# Fitting a nanobody to the ATP synthase epsilon chain

A phenylalanine on a beta strand, surrounded by leucine and methionine side chains, marked the binding site on the chloroplast ATP synthase epsilon chain of Chara vulgaris. The binder was a nanobody of 119 residues. Every structure and outcome described here came from computational prediction rather than laboratory measurement.

Target sequence: MTLNLRIMAPNRIVWNSQTEQIILSTNSGQIGVLKDHTPLLTALDIGVIKIRIDSKWTTMALMGGFAMIDSNQVTILVNEAEEGNQIDLKNAQENFQLTQQSLLQAKSKKQIIEAKLAFKRAKARLEAISMIS

Starting nanobody: EVQLVESGGGLVQPGRSLTLSCAASGFISGDSVMGWYRQAPGKQRELVAAISKRRTAYADSVKGRFTISRDNAKNSIYLQMNSLRPEDTALYYCARVITTEKRIAYLVWGQGTQVTVSS

Predicted structure:
């Protein structure tokens, strides 16, 4: 028995399949989801989701959202998502470097918060490519 | 067919409160998730709050200030927004997950209601 996973961005379905296991980055830490997980509705952090199908892992960068888990149905609403294999590595590396520079140069509290968010988004995109997590 | 209509937006001063309403027409499954998104000028669209049956979740930026609730008798969800800040200024959209008989899921959107917080 498996999970039914749906990941939706505002204008499209990003992912829709049966899966064996999901690893999510929530605002309180990582959780692993297998079949028969207890019901849950939680906020997701900016980070990587890992999805296991046929003993193989796929990764996506998720830019925040919510996950609902109930009766082996996993519904994920995201602000934005990108599959790791569809991210342009050169673009992701360049953006990561730009966000590092912005973070080092941020001075006001607002600038620091914005720079940290941009850095987290850029890091998540790189991690999704490398499948490091 | 489901249609979503938001109301309750307006211009308010910082520190004040507003309640947004989202009325749905048509069939509503008790298992579907509904929620509020917002989009500020020049910023990315973000999820604000979500509700399924009696479970709720909130973005960190609004946790403790906003409360989502549901009234199934009126086919409506609400967003109580307290202690409003200028950065809460945005177009607020209601959204609902719809699952078809073929198990295809998609989001249905309202037209949005404007919230402006300024002194």
């Amino acid at each position: 028995m498996t999970l039914n996973l749906r990941i939706m961005a505002p204008n499209r379905i990003v992912w829709n399949s049966q899966t064996e296991q999901i690893i999510l980055s929530t605002n309180s830490g990582q959780i692993g989801v297998l079949k028969d997980h207890t019901p849950l509705l939680t906020a997701l952090d900016i980070g990587v989701i890992k999805i296991r199908i046929d003993s193989k892992w796929t990764t996506m960068a998720l830019m925040g959202g919510f996950a609902m888990i109930d009766s082996n149905q996993v519904t994920i609403l995201v602000n934005e998502a990108e599959e790791g294999n569809q991210i342009d590595l050169k673009n992701a590396q360049e953006n990561f470097q730009l966000t590092q520079q912005s973070l080092l140069q941020a001075k006001s509290k607002k600038q620091i918060i914005e720079a940290k968010l941009a850095f987290k988004r850029a890091k998540a995109r790189l991690e999704a490519i490398s499948m490091i997590s | 067919e489901v249609q979503l209509v938001e109301s309750g937006g307006g211009l308010v001063q910082p520190g004040r409160s507003l309640t947004l309403s989202c009325a749905a027409s048509g069939f509503i499954s008790g298992d579907s998730v509904m929620g509020w998104y917002r989009q500020a000028p020049g910023k990315q669209r973000e999820l604000v709050a979500a509700i399924s049956k009696r479970r709720t979740a909130y973005a960190d930026s609004v946790k403790g200030r906003f409360t989502i609730s549901r009234d199934n008798a009126k086919n409506s969800i609400y967003l109580q927004m307290n202690s409003l800040r200028p950065e809460d200024t945005a177009l607020y959209y209601c959204a609902r997950v719809i699952t078809t008989e073929k198990r295809i899921a998609y989001l249905v959107w309202g037209q949005g209601t404007q919230v402006t917080v300024s002194s």

Numbering runs sequentially along each chain, without an antibody scheme, and all swaps were in the binder. In the starting model, binder L47, A50 and A57 gathered around target F66. The binder's second complementarity-determining loop, CDR2, also covered target P39 to T42 and M68, while CDR3 lay against target R6, M8 and P10. Each mutant was made from the best design so far, called the working design.

## 1. R55M/A57I

Compared with the starting design, R55M/A57I was predicted to bind far worse. In CDR2, R55 had rested on target P39, L40 and L41, and A57 on target L41, T42 and F66. The mutant could not be placed reliably on the target. Both new side chains were nonpolar, like most of this surface, so shape may have been the difficulty. Neither swap was kept.

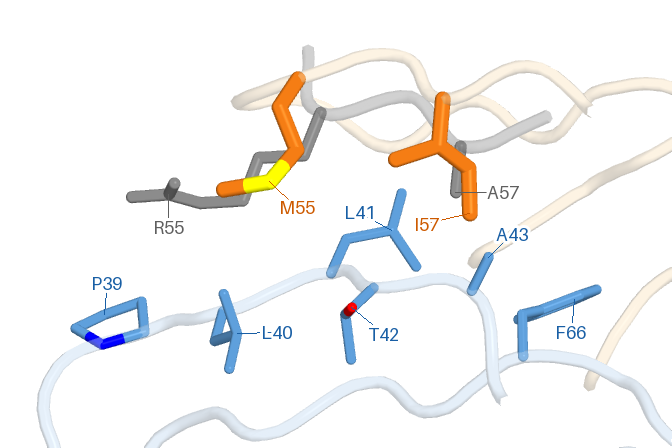
A57I and R55M beside target P39, L40, L41, T42, A43 and F66, with old side chains gray, new ones orange and target residues blue. These views use one predicted model apiece and draw its polar contacts as dashes; only those that persist from model to model count as bonds in the text.

## 2. R55F/A57K

With R55F/A57K, predicted affinity fell sharply. The same CDR2 positions were changed, and again no dependable binding geometry emerged. Lysine would have brought length and charge to the spot where a methyl group met target L41 and F66, although its effect could not be separated from that of R55F. The starting sequence remained the working design.

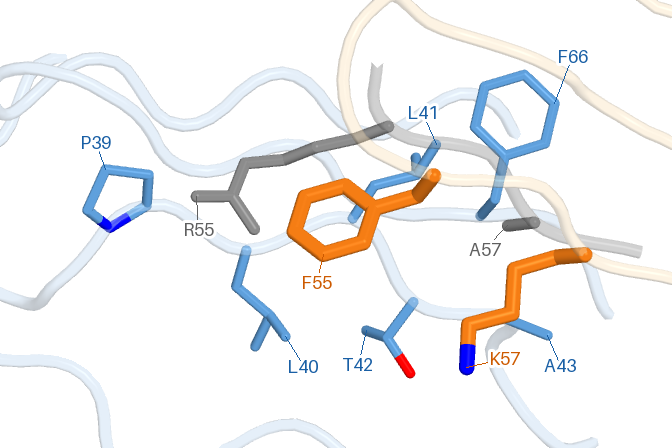
A57K and R55F with target P39, L40, L41, T42, A43 and F66.

## 3. R55L/E101R

Set against the working design, R55L/E101R came out better in predicted binding. Binder L55 preserved the contacts with target P39, L40 and L41 and added M68, plausibly because leucine suited this nonpolar patch better than charged arginine. CDR3 position 101 had no lasting target contact before or after. Elsewhere, binder K53 gained a salt bridge to target D70, binder T99 a hydrogen bond to target R6, and binder Y37 a contact with target P10. Neither swap was tested alone, and both were carried forward.

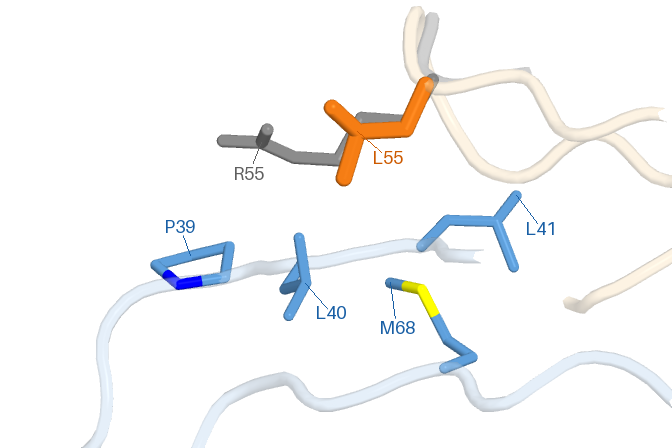
R55L with target P39, L40, L41 and M68.

## 4. A50W/A105M

The expected effect of A50W/A105M on affinity was strongly detrimental. A50 in CDR2 had lain against target F66, and A105 in CDR3 against target R6 and M8. With both enlarged, the model found no convincing complex. An alanine that already touches its partner may leave little spare room, so crowding at either position was plausible. The pair was discarded.

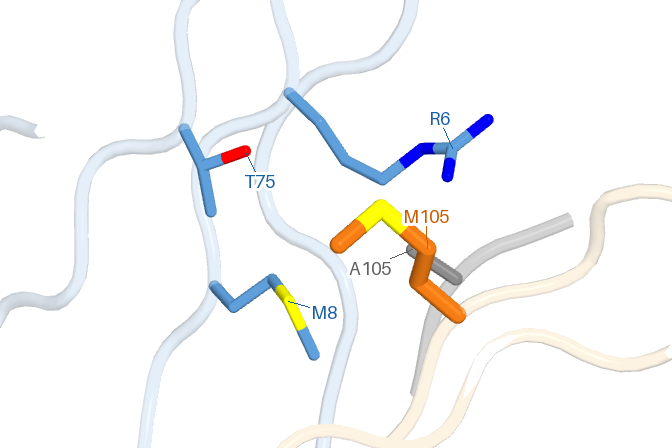
A105M with target R6, M8 and T75.

## 5. S52A/A105G

The binder bearing S52A/A105G slightly outperformed the working design in predicted binding. CDR2 position 52 lost its hydroxyl but still met target M68, a reasonable partner for a methyl group. In CDR3, alanine's packing against target R6 and M8 gave way to glycine's faint contact with R6, M8 and I13. The contacts did not clearly explain the gain. Both swaps entered the working design.

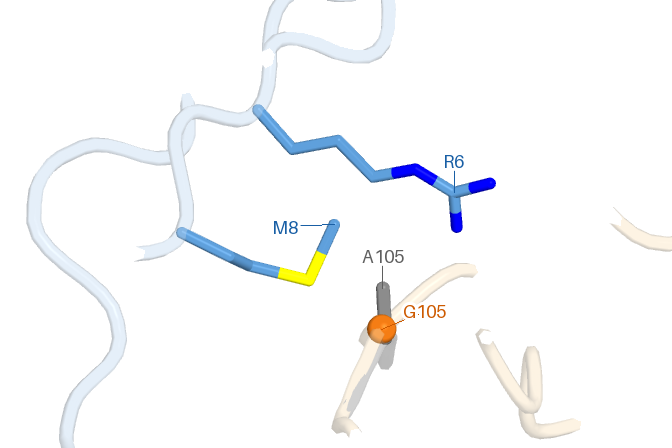
A105G with target R6 and M8.

## 6. A57D/G105A

When A57D/G105A was assessed against the working design, its modelled binding was judged far worse. Binder D57 kept alanine's neighbors and added a hydrogen bond to the backbone of target A43, while A105 settled back onto target R6 and M8. However, binder L47 lost target V78, and binder L55 lost target M68. Since A105 had been tolerated earlier, the likelier cost was stripping water from a carboxylate beside target L41 and F66. Neither swap was retained.

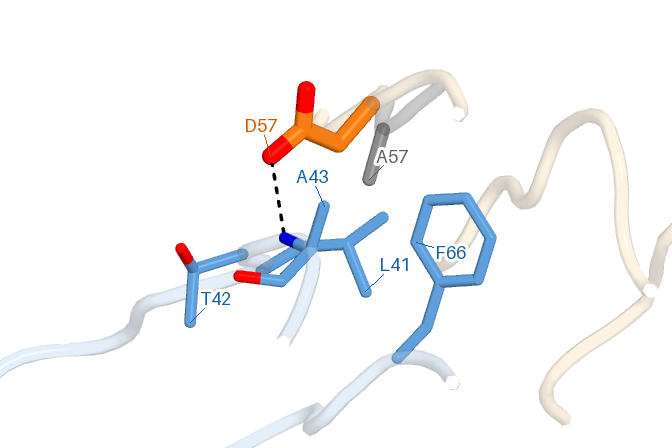
A57D with target L41, T42, A43 and F66.

## 7. R54S/T99S

For R54S/T99S, predicted affinity stayed about level. CDR2 position 54 made no persistent target contact with either side chain. In CDR3, serine preserved threonine's hydrogen bond to target R6, consistent with their shared hydroxyl group. Binder T100 and R103 gained backbone hydrogen bonds to that arginine, while binder W109 lost its bond to the backbone of target P10. The working design was left unchanged.

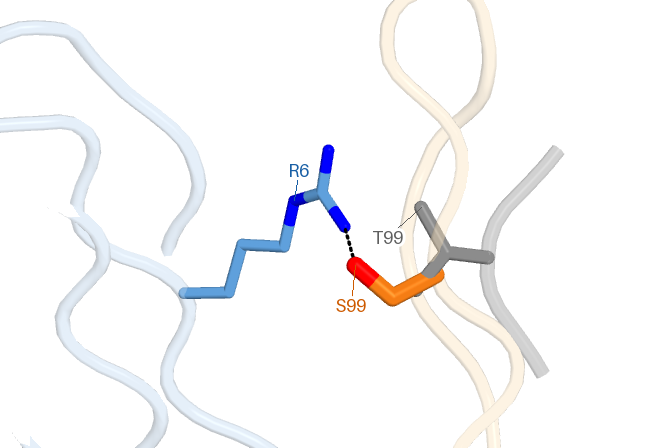
T99S with target R6.

## 8. Y58V/T99D

The comparison of Y58V/T99D with the working design gave slightly better predicted binding. Binder D99 turned the hydrogen bond with target R6 into a salt bridge, whereas CDR2 position 58 only grazed target A43 and F66 before and after. Binder A50 also gained contact with target L41, and binder L107 with target P10. Charge pairing offered a natural explanation, though the valine might also have contributed. Both swaps were adopted.

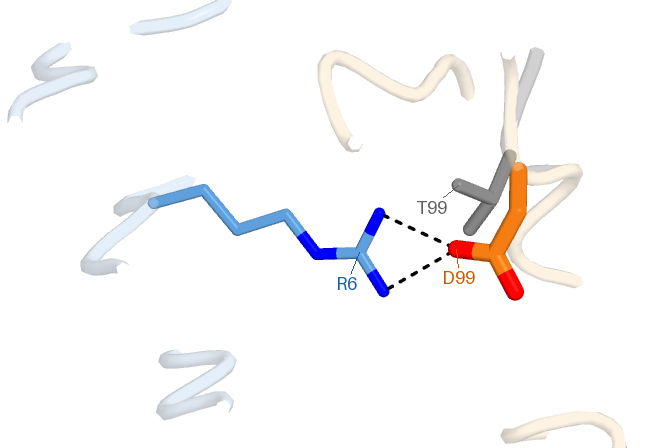
T99D with target R6.

## 9. A57L/V58Y

The computed effect of A57L/V58Y on affinity was severely detrimental. Binder L57 touched target A43 as well as L41, T42 and F66, and the restored Y58 brushed target F66. Meanwhile, binder framework residue L47 lost target G65, L77 and V78. The larger side chain at 57 may have propped the binder away from the strands, gaining local contact at the expense of packing nearby. The mutant was set aside.

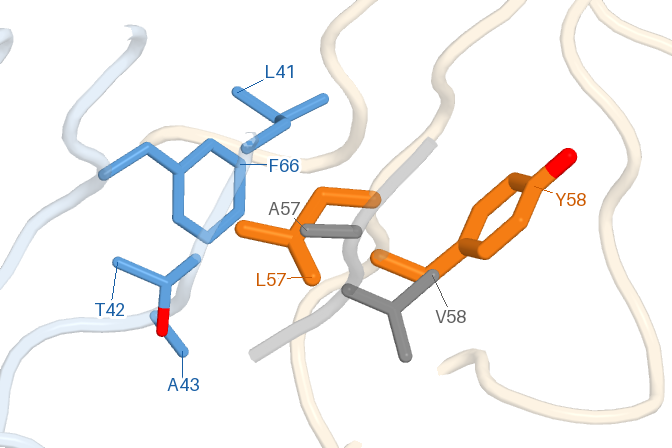
A57L and V58Y with target L41, T42, A43 and F66.

## 10. A50Y/V97D

The binder carrying A50Y/V97D was predicted to underperform the working design by a wide margin. Binder A50 had contacted target L41 and F66, and V97 in CDR3 had contacted target M8. No trustworthy arrangement was found for the mutant. A bulky ring at 50 or a charge facing methionine could each have disrupted this nonpolar packing. Both swaps were dropped.

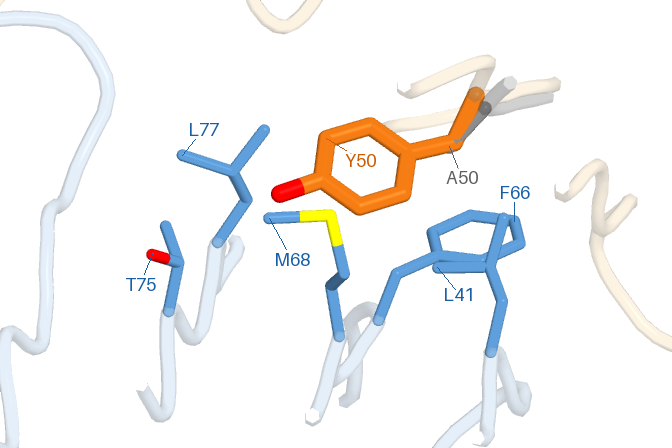
A50Y with target L41, F66, M68, T75 and L77.

## 11. L55I/V58F

Weighed against the working design, L55I/V58F was judged far worse in predicted binding. Binder I55 held on to target P39 and L41 but no longer reached L40 or M68, and binder A50 lost target L41. F58, like valine, only skimmed target A43 and F66. Isoleucine branches closer to the backbone than leucine, which may have limited its fit despite their equal size, although a cost from F58 could not be excluded. The working design stood.

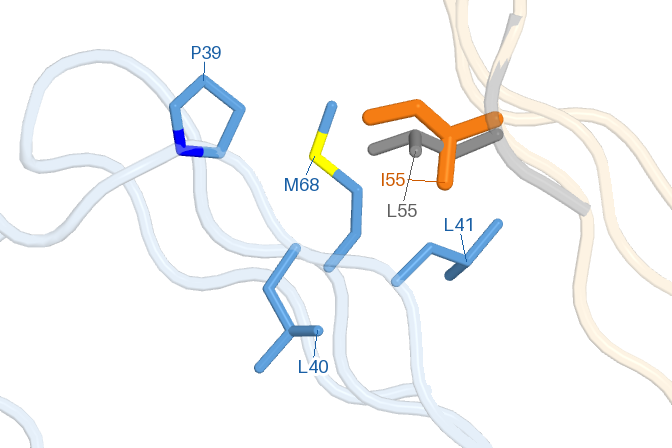
L55I with target P39, L40, L41 and M68.

## 12. K53S/V58Y

With K53S/V58Y, expected affinity fell. In CDR2, K53 had formed a salt bridge with target D70, and the short, neutral serine found no stable partner. Binder Y58 remained at the fringe of target A43 and F66, while binder A50 again lost target L41. Removal of the charge pair was the most direct explanation, but it was not isolated. Neither swap was kept.

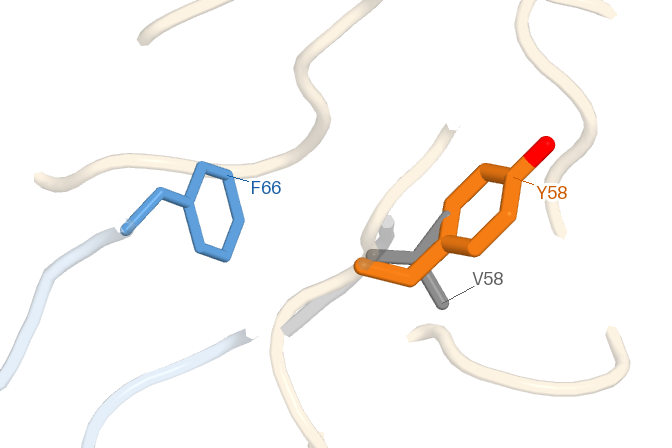
V58Y with target F66.

## 13. T56W/V97W

Relative to the working design, T56W/V97W came out far worse in modelled binding. CDR2 position 56 stayed in marginal contact with target L41, while W97 in CDR3 kept target M8 and added L77. Yet binder A52 and L55 both lost target M68, and binder L47 lost target V78. Accommodating one or both large rings seemed to unseat existing contacts, and the pair was rejected.

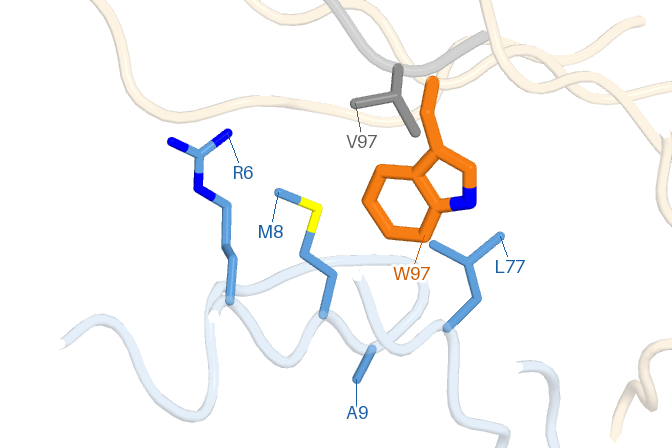
V97W with target R6, M8, A9 and L77.

## 14. A52M/A57R

The predicted effect of A52M/A57R on affinity was detrimental. Binder M52 extended from target M68 to I69 and D70, and R57 kept alanine's contacts while hydrogen bonding to the backbone of target L41. In exchange, binder L47, A50 and L55 lost target V78, L41 and M68, respectively. The longer side chains apparently displaced packing worth more than their own. The working design kept both alanines.

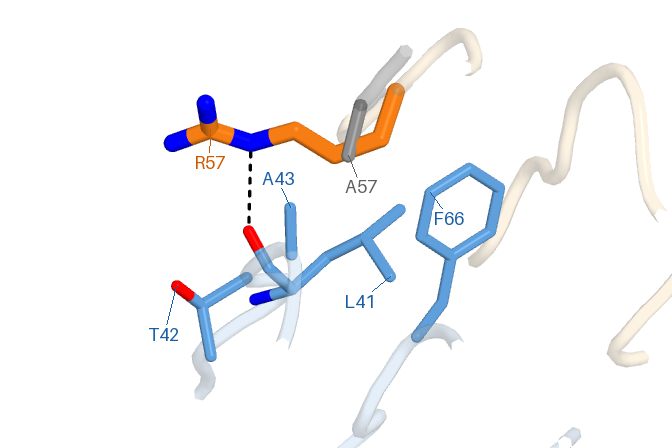
A57R with target L41, T42, A43 and F66.

## 15. A57Y/G105A

The binder with A57Y/G105A trailed far behind the working design in predicted binding. Y57 lay against target L41 and A43, giving up T42 and F66, and A105 recovered its packing with target R6 and M8. Binder L47 lost target G65, L77 and V78, just as in the mutant containing A57L. That repetition pointed to bulk at 57 as the probable cause. The swaps were not carried forward.

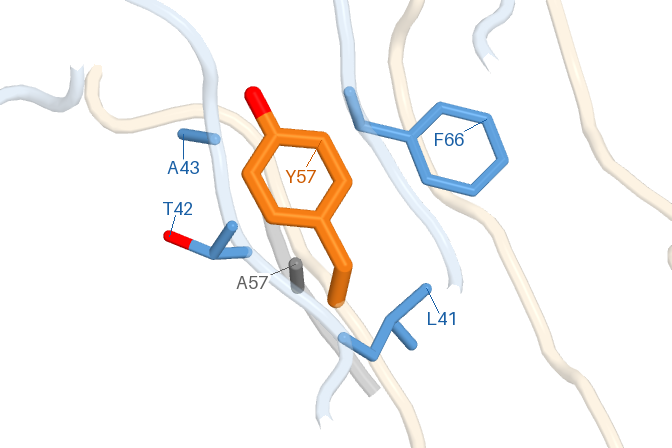
A57Y with target L41, T42, A43 and F66.

## 16. A50W/R103N

On comparison with the working design, the computed binding of A50W/R103N was judged far worse. Binder W50 touched target F66 and L77 in place of L41 and F66, and binder A52 and L55 came away from target M68. In CDR3, R103 had leaned on target N4 and Q73, whereas asparagine made only glancing contact with target N16. Crowding at 50, shorter reach at 103, or both could have been responsible. The mutant was discarded.

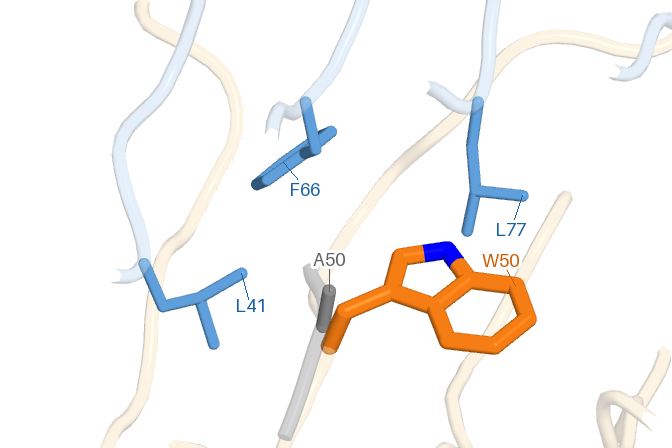
A50W with target L41, F66 and L77.

## 17. A50F/G105M

For A50F/G105M, modelled affinity declined. Binder F50 met target F66 and L77, and M105 packed against target R6, M8 and I13, which glycine had scarcely reached. However, binder L55 lost target M68, binder A57 lost target F66, and binder W109 lost its hydrogen bond to target P10. Added bulk again appeared to disturb the surrounding fit, and neither swap was adopted.

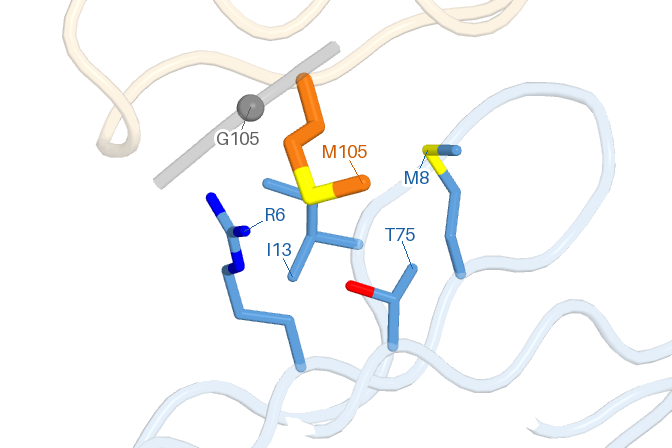
G105M with target R6, M8, I13 and T75.

## 18. A57Y/D99Q

Against the working design, A57Y/D99Q gave far worse predicted binding. The binder shifted on the target, with Y57 now facing target A43, G64, G65 and F66, and binder L47 losing target G65, F66 and V78. Neutral Q99 formed a hydrogen bond to target T75 in place of the salt bridge to R6. The tyrosine may have forced the movement, and the missing charge pair may have eased it. The working design was retained.

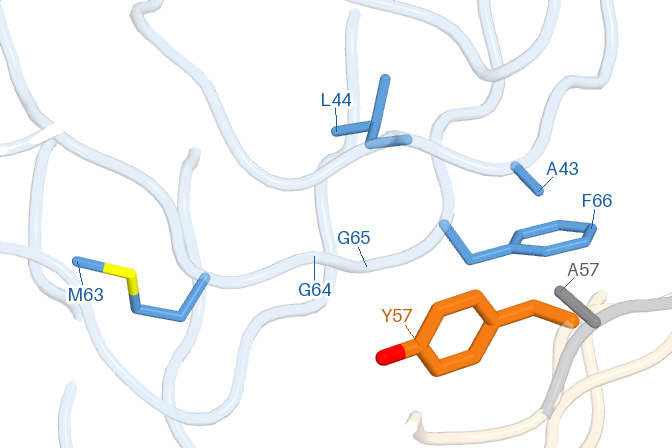
A57Y with target A43, L44, M63, G64, G65 and F66, the old binder superimposed on the new pose.

## What the target wants from a binder

The best design was mutant 8, which carried S52A/R55L/Y58V/T99D/E101R/A105G. It was predicted to bind far better than the starting nanobody, with a confidently modelled interface.

Final nanobody: EVQLVESGGGLVQPGRSLTLSCAASGFISGDSVMGWYRQAPGKQRELVAAIAKRLTAVADSVKGRFTISRDNAKNSIYLQMNSLRPEDTALYYCARVIDTRKRIGYLVWGQGTQVTVSS

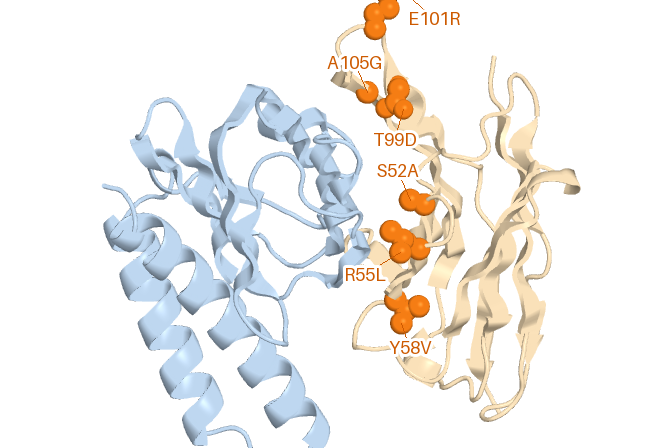
The whole final complex, with the target pale blue, the binder pale orange and side chains that differ from the start shown as orange spheres.

The predictions favored a close, nonpolar fit around target L41, F66 and M68. Alanines at binder positions 50, 52 and 57 lay against this patch, and leucine at 55 spanned target P39, L40, L41 and M68. Binder L47, never itself swapped, covered target G65, F66, L77 and V78. Further along, binder V97 met target M8, and binder L107 and W109 met target P10.

Around that center, the predictions favored complementary charges, with lysine at binder 53 facing target D70 and aspartate at binder 99 facing target R6. Glycine or alanine was accommodated at binder 105, while positions 54, 58 and 101 made little or no direct contact.

The main thing to avoid was added bulk or charge in the nonpolar center. Every mutant that enlarged binder A50 or A57 had weaker predicted binding, as did those placing aspartate or tryptophan at 97 or isoleucine at 55. Because swaps came in pairs, these preferences remained inferences. Taken together, they favored side chains small enough to leave their neighbors seated on the target over larger ones that added contacts of their own.